Engineer: The target is a thioesterase from Sutterellaceae.

Target sequence: MCDAIYRYDITVGSESIDLLGHVNNREYLRWMEEAATAHAAGLGWSFENLKAIRRAWVAREHWIEYLMPAFEGERLALFTWVQNLRGAASLRRYALRRGDDLLMTGATEWVFVDYERRRPVLVTPEMRASFPRVAEDDPRLEALGIARCVRWSPAPAHRGGA

Starting minibinder: MSSKSKGNVKVAVLFLSEDEEELKEDRKTVKSLVEELLEEAGWEDFSIEKDSEKKLIVSVENDEEADDAMDIIYYNYREKVRSELVKQ

Analyst: Every structure and outcome here is a computed prediction, not a laboratory measurement.

Engineer: On binder helix 2, D67 grazes target H158, while Y75 packs against target R60, A89, E109, V111 and P120 and hydrogen-bonds to R86 and E109. Would D67E/Y75Q be a step backward?

Analyst: No, a predicted step forward, making this the current lead. E67 rests against target R86, and Q75 hydrogen-bonds to R60 and E109 while touching V111 and P120. Binder D71 gains hydrogen bonds to the target's A88 and A89 backbone. The smaller glutamine may let the helix settle better, though either mutation could be responsible.

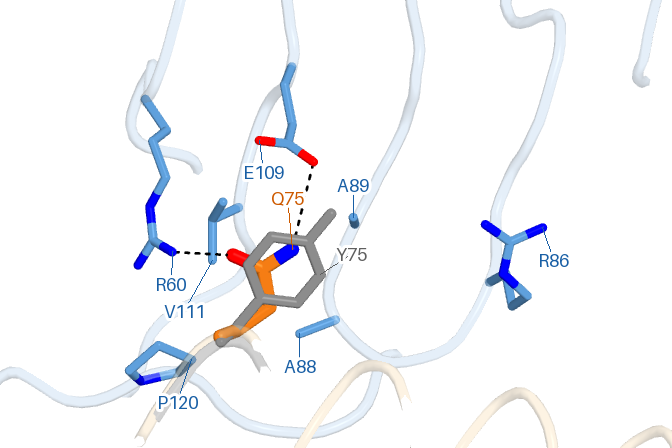
Y75Q, with the old side chain gray, the new one orange, and target residues including R60, E109 and V111 blue. Dashes in these pictures mark polar contacts in a single prediction; a bond that most other predictions lack is treated as absent in the text.

Engineer: Binder loop residue W43 touches target L122, and D71 lies against target R86 and G87 while making those backbone bonds. Is W43V/D71N an improvement?

Analyst: No, predicted binding is far worse. V43 has no stable target contact, and N71 keeps G87 and A88 but loses R86 and A89. Valine is probably too short to reach L122, although the two effects aren't separated.

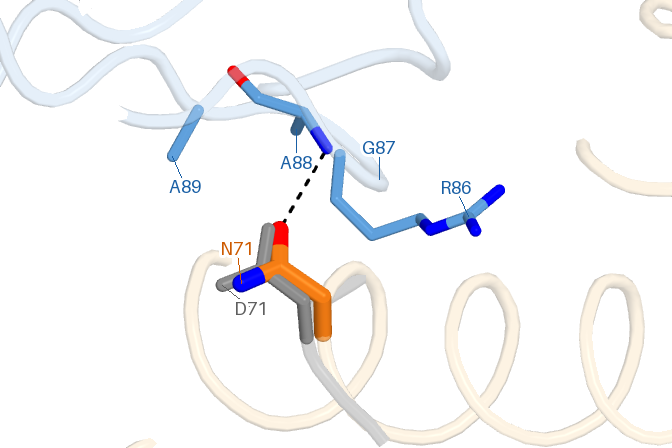
D71N beside target R86, G87, A88 and A89.

Engineer: L37, on binder helix 1, touches target V121. What does L37I/D71N do?

Analyst: It leaves predicted binding about the same, so neither mutation is kept. I37 meets target R119, and N71 retains the aspartate's contacts. This suggests that position 71 needs no charge and that W43V was the likelier problem before.

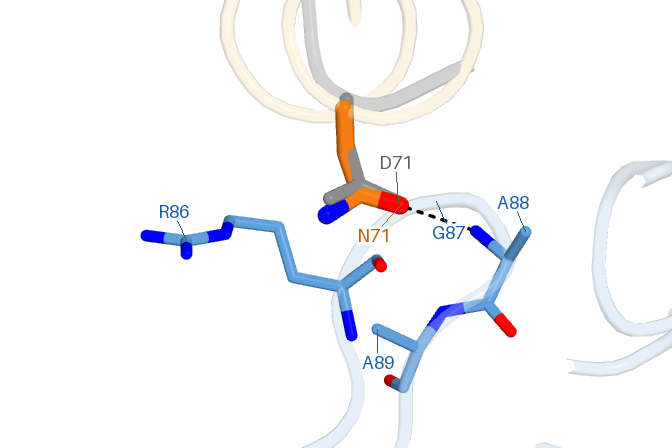
D71N with target residues R86 through A89.

Engineer: Binder loop residue R78 forms salt bridges with target E61 and E109 but presses against the similarly charged R60. Does R78K strengthen or weaken the complex?

Analyst: Neither, in the prediction, and R78 stays. K78 remains near R60 without the salt bridges, so they appear to contribute little.

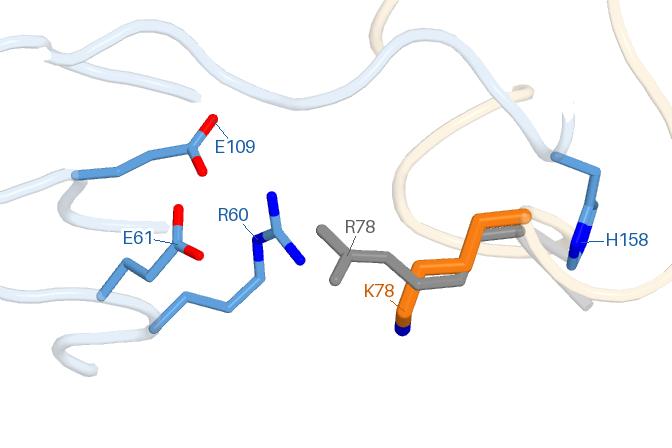
R78K near target R60, E61, E109 and H158.

Engineer: E40, on binder helix 1, forms a salt bridge with target R117. Would E40Y be a setback?

Analyst: Yes, modelled binding worsens. Y40 contacts target R55 through packing and a hydrogen bond, but the R117 bridge goes, as does the one from binder E36 to target R119. This arginine-rich patch seems to prefer a negative partner.

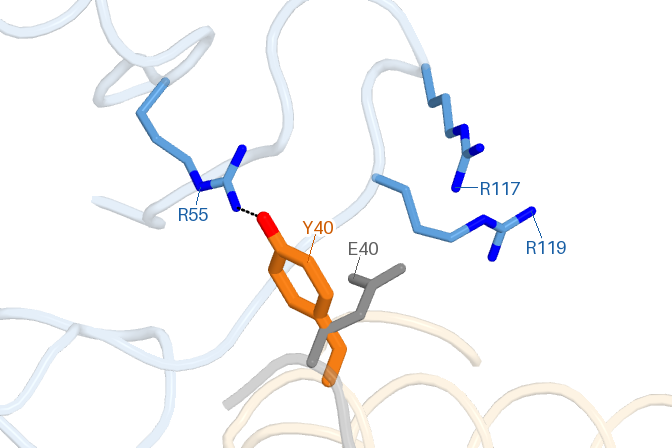
E40Y among target R55, R117 and R119.

Engineer: Binder D71 hydrogen-bonds to the target backbone at A88 and A89. Does D71W improve on the current lead?

Analyst: No, it's a large predicted step backward. W71 lies against target A88, A89, P120 and A157 without those bonds, and binder Q75 loses target E109 and V111. The bulky ring probably disrupts a close polar fit.

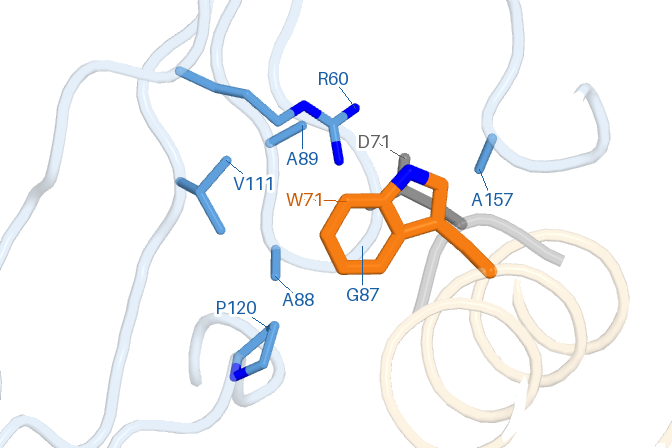
D71W with target residues including A88, A89, P120 and A157.

Engineer: Binder E67 touches target R86, while Q75 bonds to target R60 and E109. What does E67A/Q75R do to binding?

Analyst: It severely impairs predicted binding. No reliable arrangement of the complex emerges, so contacts can't explain it. A long, positive side chain near target R60 is a plausible problem, but E67A may also contribute.

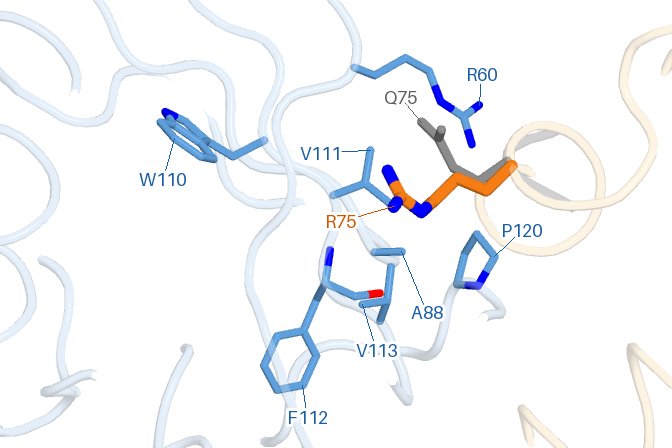
Q75R laid onto the earlier design's pose, near target R60, V111 and P120.

Engineer: Binder R78 sits against target R60, and S83, on strand 4, brushes target H158 and R159. Does R78D/S83W strengthen or weaken the complex?

Analyst: It's predicted to weaken it. D78 forms a salt bridge with R60, and W83 meets target A157 and H158. Both look favorable, so these contacts don't account for the decline.

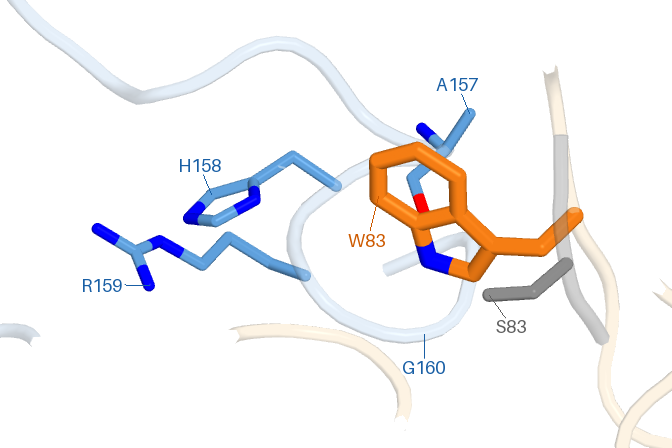
S83W beside target A157, H158, R159 and G160.

Engineer: L33, on binder helix 1, leans on target R119. Would L33T be a step backward?

Analyst: No, computed binding improves, and L33T joins the current lead. T33 only skims R119. A smaller, polar residue may suit these charged surroundings, but no new contact explains the gain.

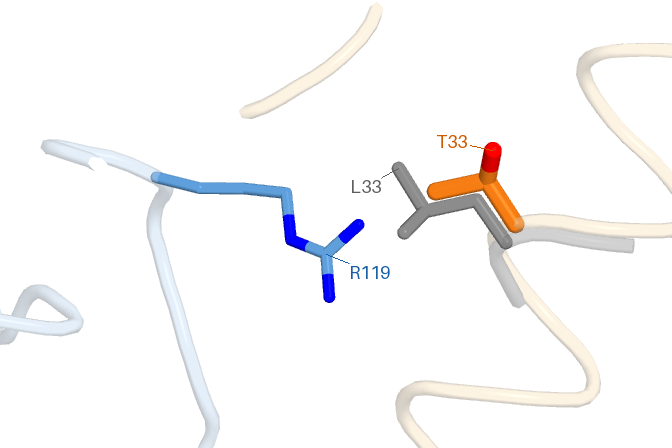
L33T next to target R119.

Engineer: I72, on binder helix 2, nestles against target P120, V121 and L122. Is I72F an improvement?

Analyst: No, expected binding is weaker. F72 keeps V121 and L122 but loses P120, while binder E36 loses its bridge to target R119 and E67 leaves target R86. The rigid ring may fit this hydrophobic patch awkwardly.

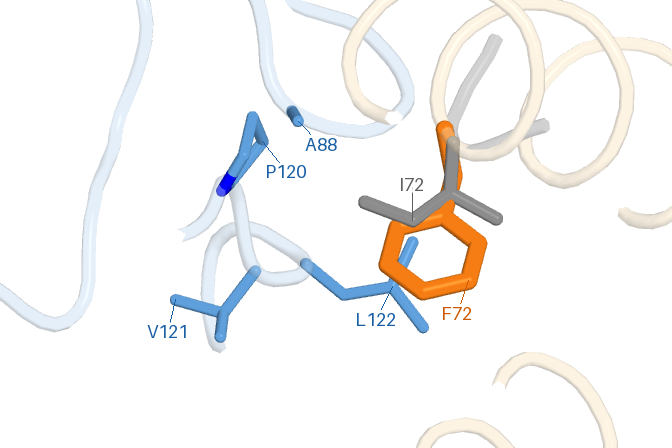
I72F against target A88, P120, V121 and L122.

Engineer: On binder helix 2, Y74 touches target A157, while Q75 reaches target R60, E109, V111 and P120. Explain what Y74M/Q75S does.

Analyst: It sharply reduces predicted binding. M74 still touches A157, and S75 keeps R60 and P120 but loses E109 and V111. Serine is probably too short, though a cost from Y74M can't be excluded.

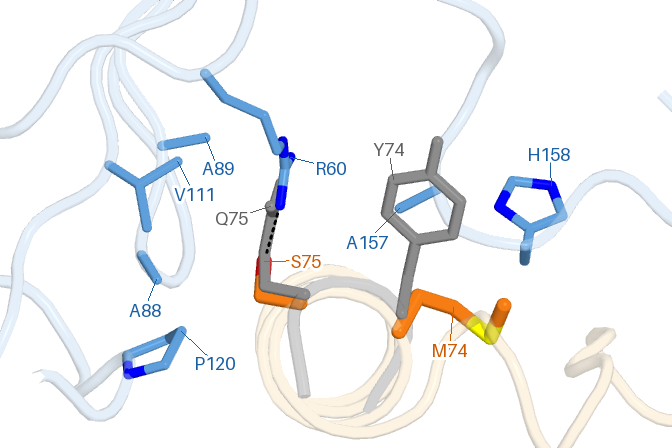
Y74M/Q75S with target residues including R60, V111, P120 and A157.

Engineer: Binder L37 now rests on target R119, and E40 pairs with target R117. Does L37E/E40K strengthen or weaken the complex?

Analyst: It greatly weakens the modelled complex. E37 gains a salt bridge to R119, but K40 puts positive charge near target R55, R117 and R119. Binder A41 and W43 also lose target L122. Repulsion plausibly outweighs the new bridge, though removing the leucine may matter too.

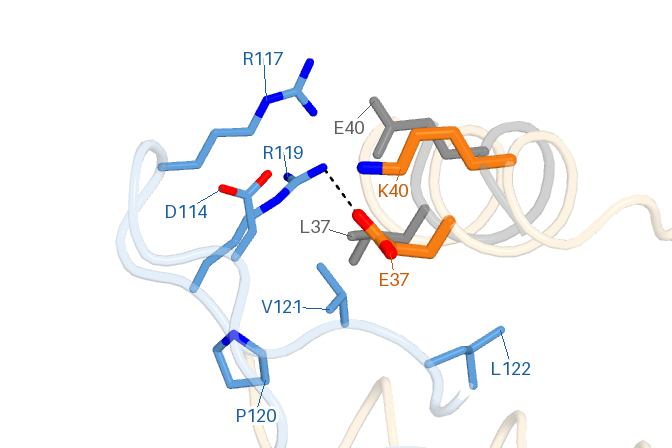
L37E/E40K near target R117, R119, V121 and L122.

Engineer: A41, on binder helix 1, touches target L122, and D71 bonds to the target's A88 and A89 backbone. Would A41K/D71N set the binder back?

Analyst: Yes, predicted binding is much worse, and the binder's placement is too uncertain to read contacts. Since D71N is tolerated alongside L37I, I suspect the long, charged lysine beside L122.

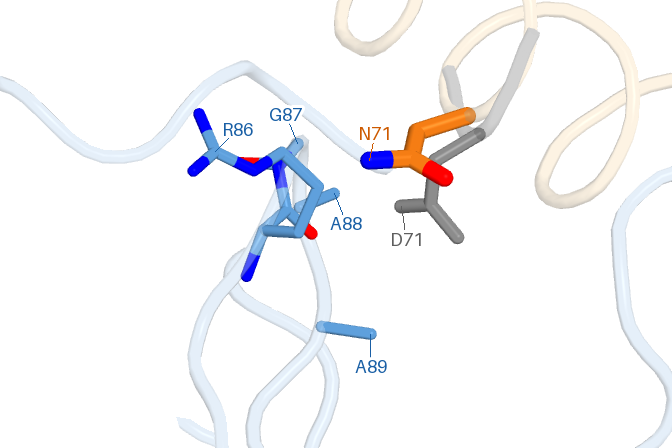
D71N laid onto the earlier design's pose, beside target R86 through A89.

Engineer: Binder I72 contacts target P120, V121 and L122. Is I72Y better than the current lead?

Analyst: No, it's predicted to bind far more weakly. Like phenylalanine, Y72 keeps only V121 and L122. Its hydroxyl may add the cost of burying a polar group to an already awkward ring.

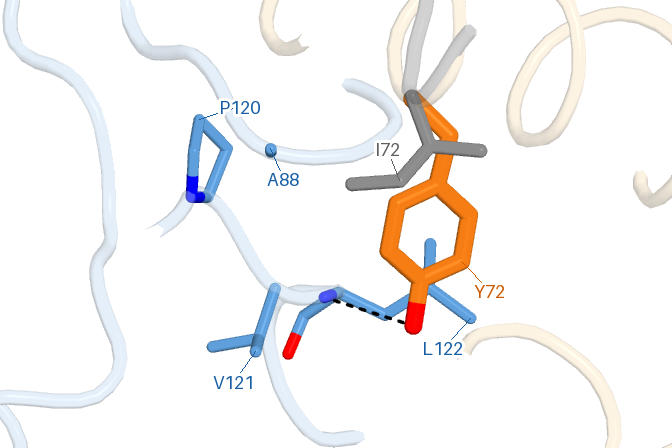
I72Y against target A88, P120, V121 and L122.

Engineer: Binder D71 contacts target G87, A88 and A89, while I72 covers target P120 through L122. What does D71N/I72L do?

Analyst: It enhances predicted binding and becomes the current lead. N71 keeps both backbone bonds and adds packing with target R86, L72 touches V121 and L122, and binder Q75 gains target A88. Leucine also gives up P120, so the aromatic variants probably suffer from their shape more than from that loss. Neither mutation can be credited alone.

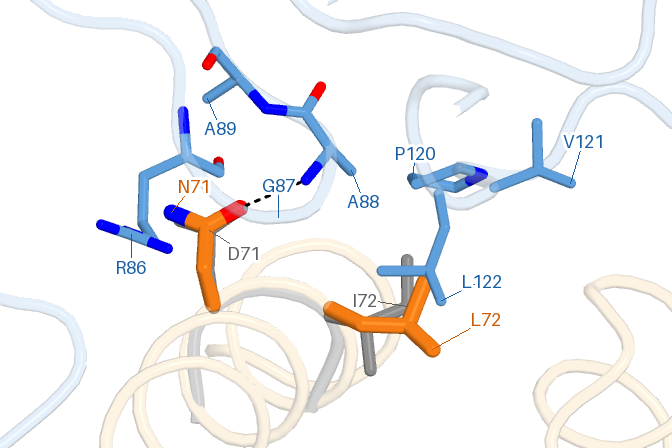
D71N/I72L with target R86 through A89 and P120 through L122.

Engineer: Binder L37 touches target R119, and E64, on helix 2, forms a salt bridge with target R86. Does L37A/E64R strengthen or weaken the complex?

Analyst: It weakens it in the prediction. A37 makes no consistent contact, R64 sits near the positive target R128, and the R86 bridges from binder positions 64 and 68 disappear. Lost packing and charge repulsion may both contribute.

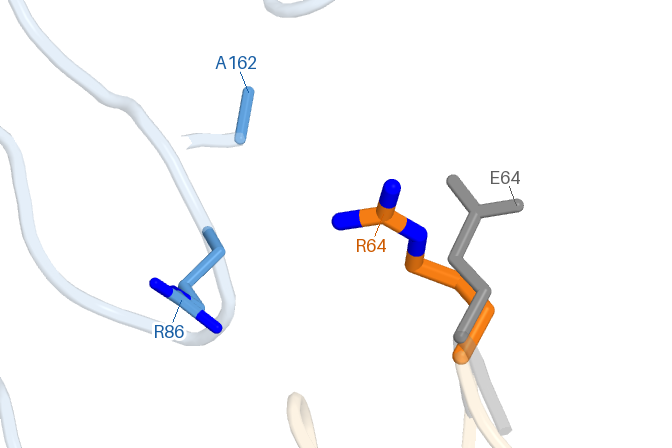
E64R with target R86 and A162.

Engineer: Which design comes out best overall?

Analyst: The one carrying L33T/D67E/D71N/I72L/Y75Q. It is predicted to bind far better than the start, with a confidently modelled interface.

Final sequence: MSSKSKGNVKVAVLFLSEDEEELKEDRKTVKSTVEELLEEAGWEDFSIEKDSEKKLIVSVENDEEAEDAMNLIYQNYREKVRSELVKQ

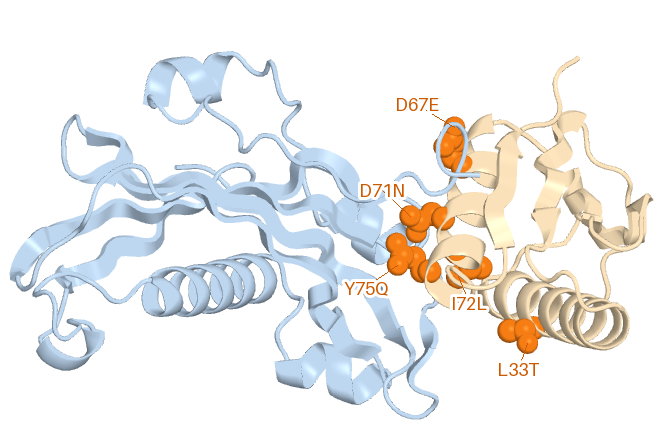
The whole final complex, with the target pale blue, the binder pale orange and side chains that differ from the start as orange spheres.

Engineer: What does this target want from a binder?

Analyst: The predictions favor an interface centered on binder helix 2. Position 71 suits a compact asparagine or aspartate that bonds to the target's A88 and A89 backbone. Position 72 suits leucine or isoleucine against target V121 and L122. Position 75 suits glutamine, which reaches target E109 and V111, while neighboring N76 bonds to the target's P120 backbone.

Around that center, they favor acidic residues facing the target's arginines: binder E36 and E40 toward R117 and R119, and binder E64, E67 and D68 toward R86 and R128. Binder L37 packs against target R119, binder A41 and W43 cover target L122, and threonine is preferred to leucine at 33.

They disfavor aromatic rings at binder positions 71 and 72 and losing the acid at 40. Paired mutations also argue, less directly, against positive charge at 40, 41, 64 or 75 and against short side chains at 37, 43 or 75.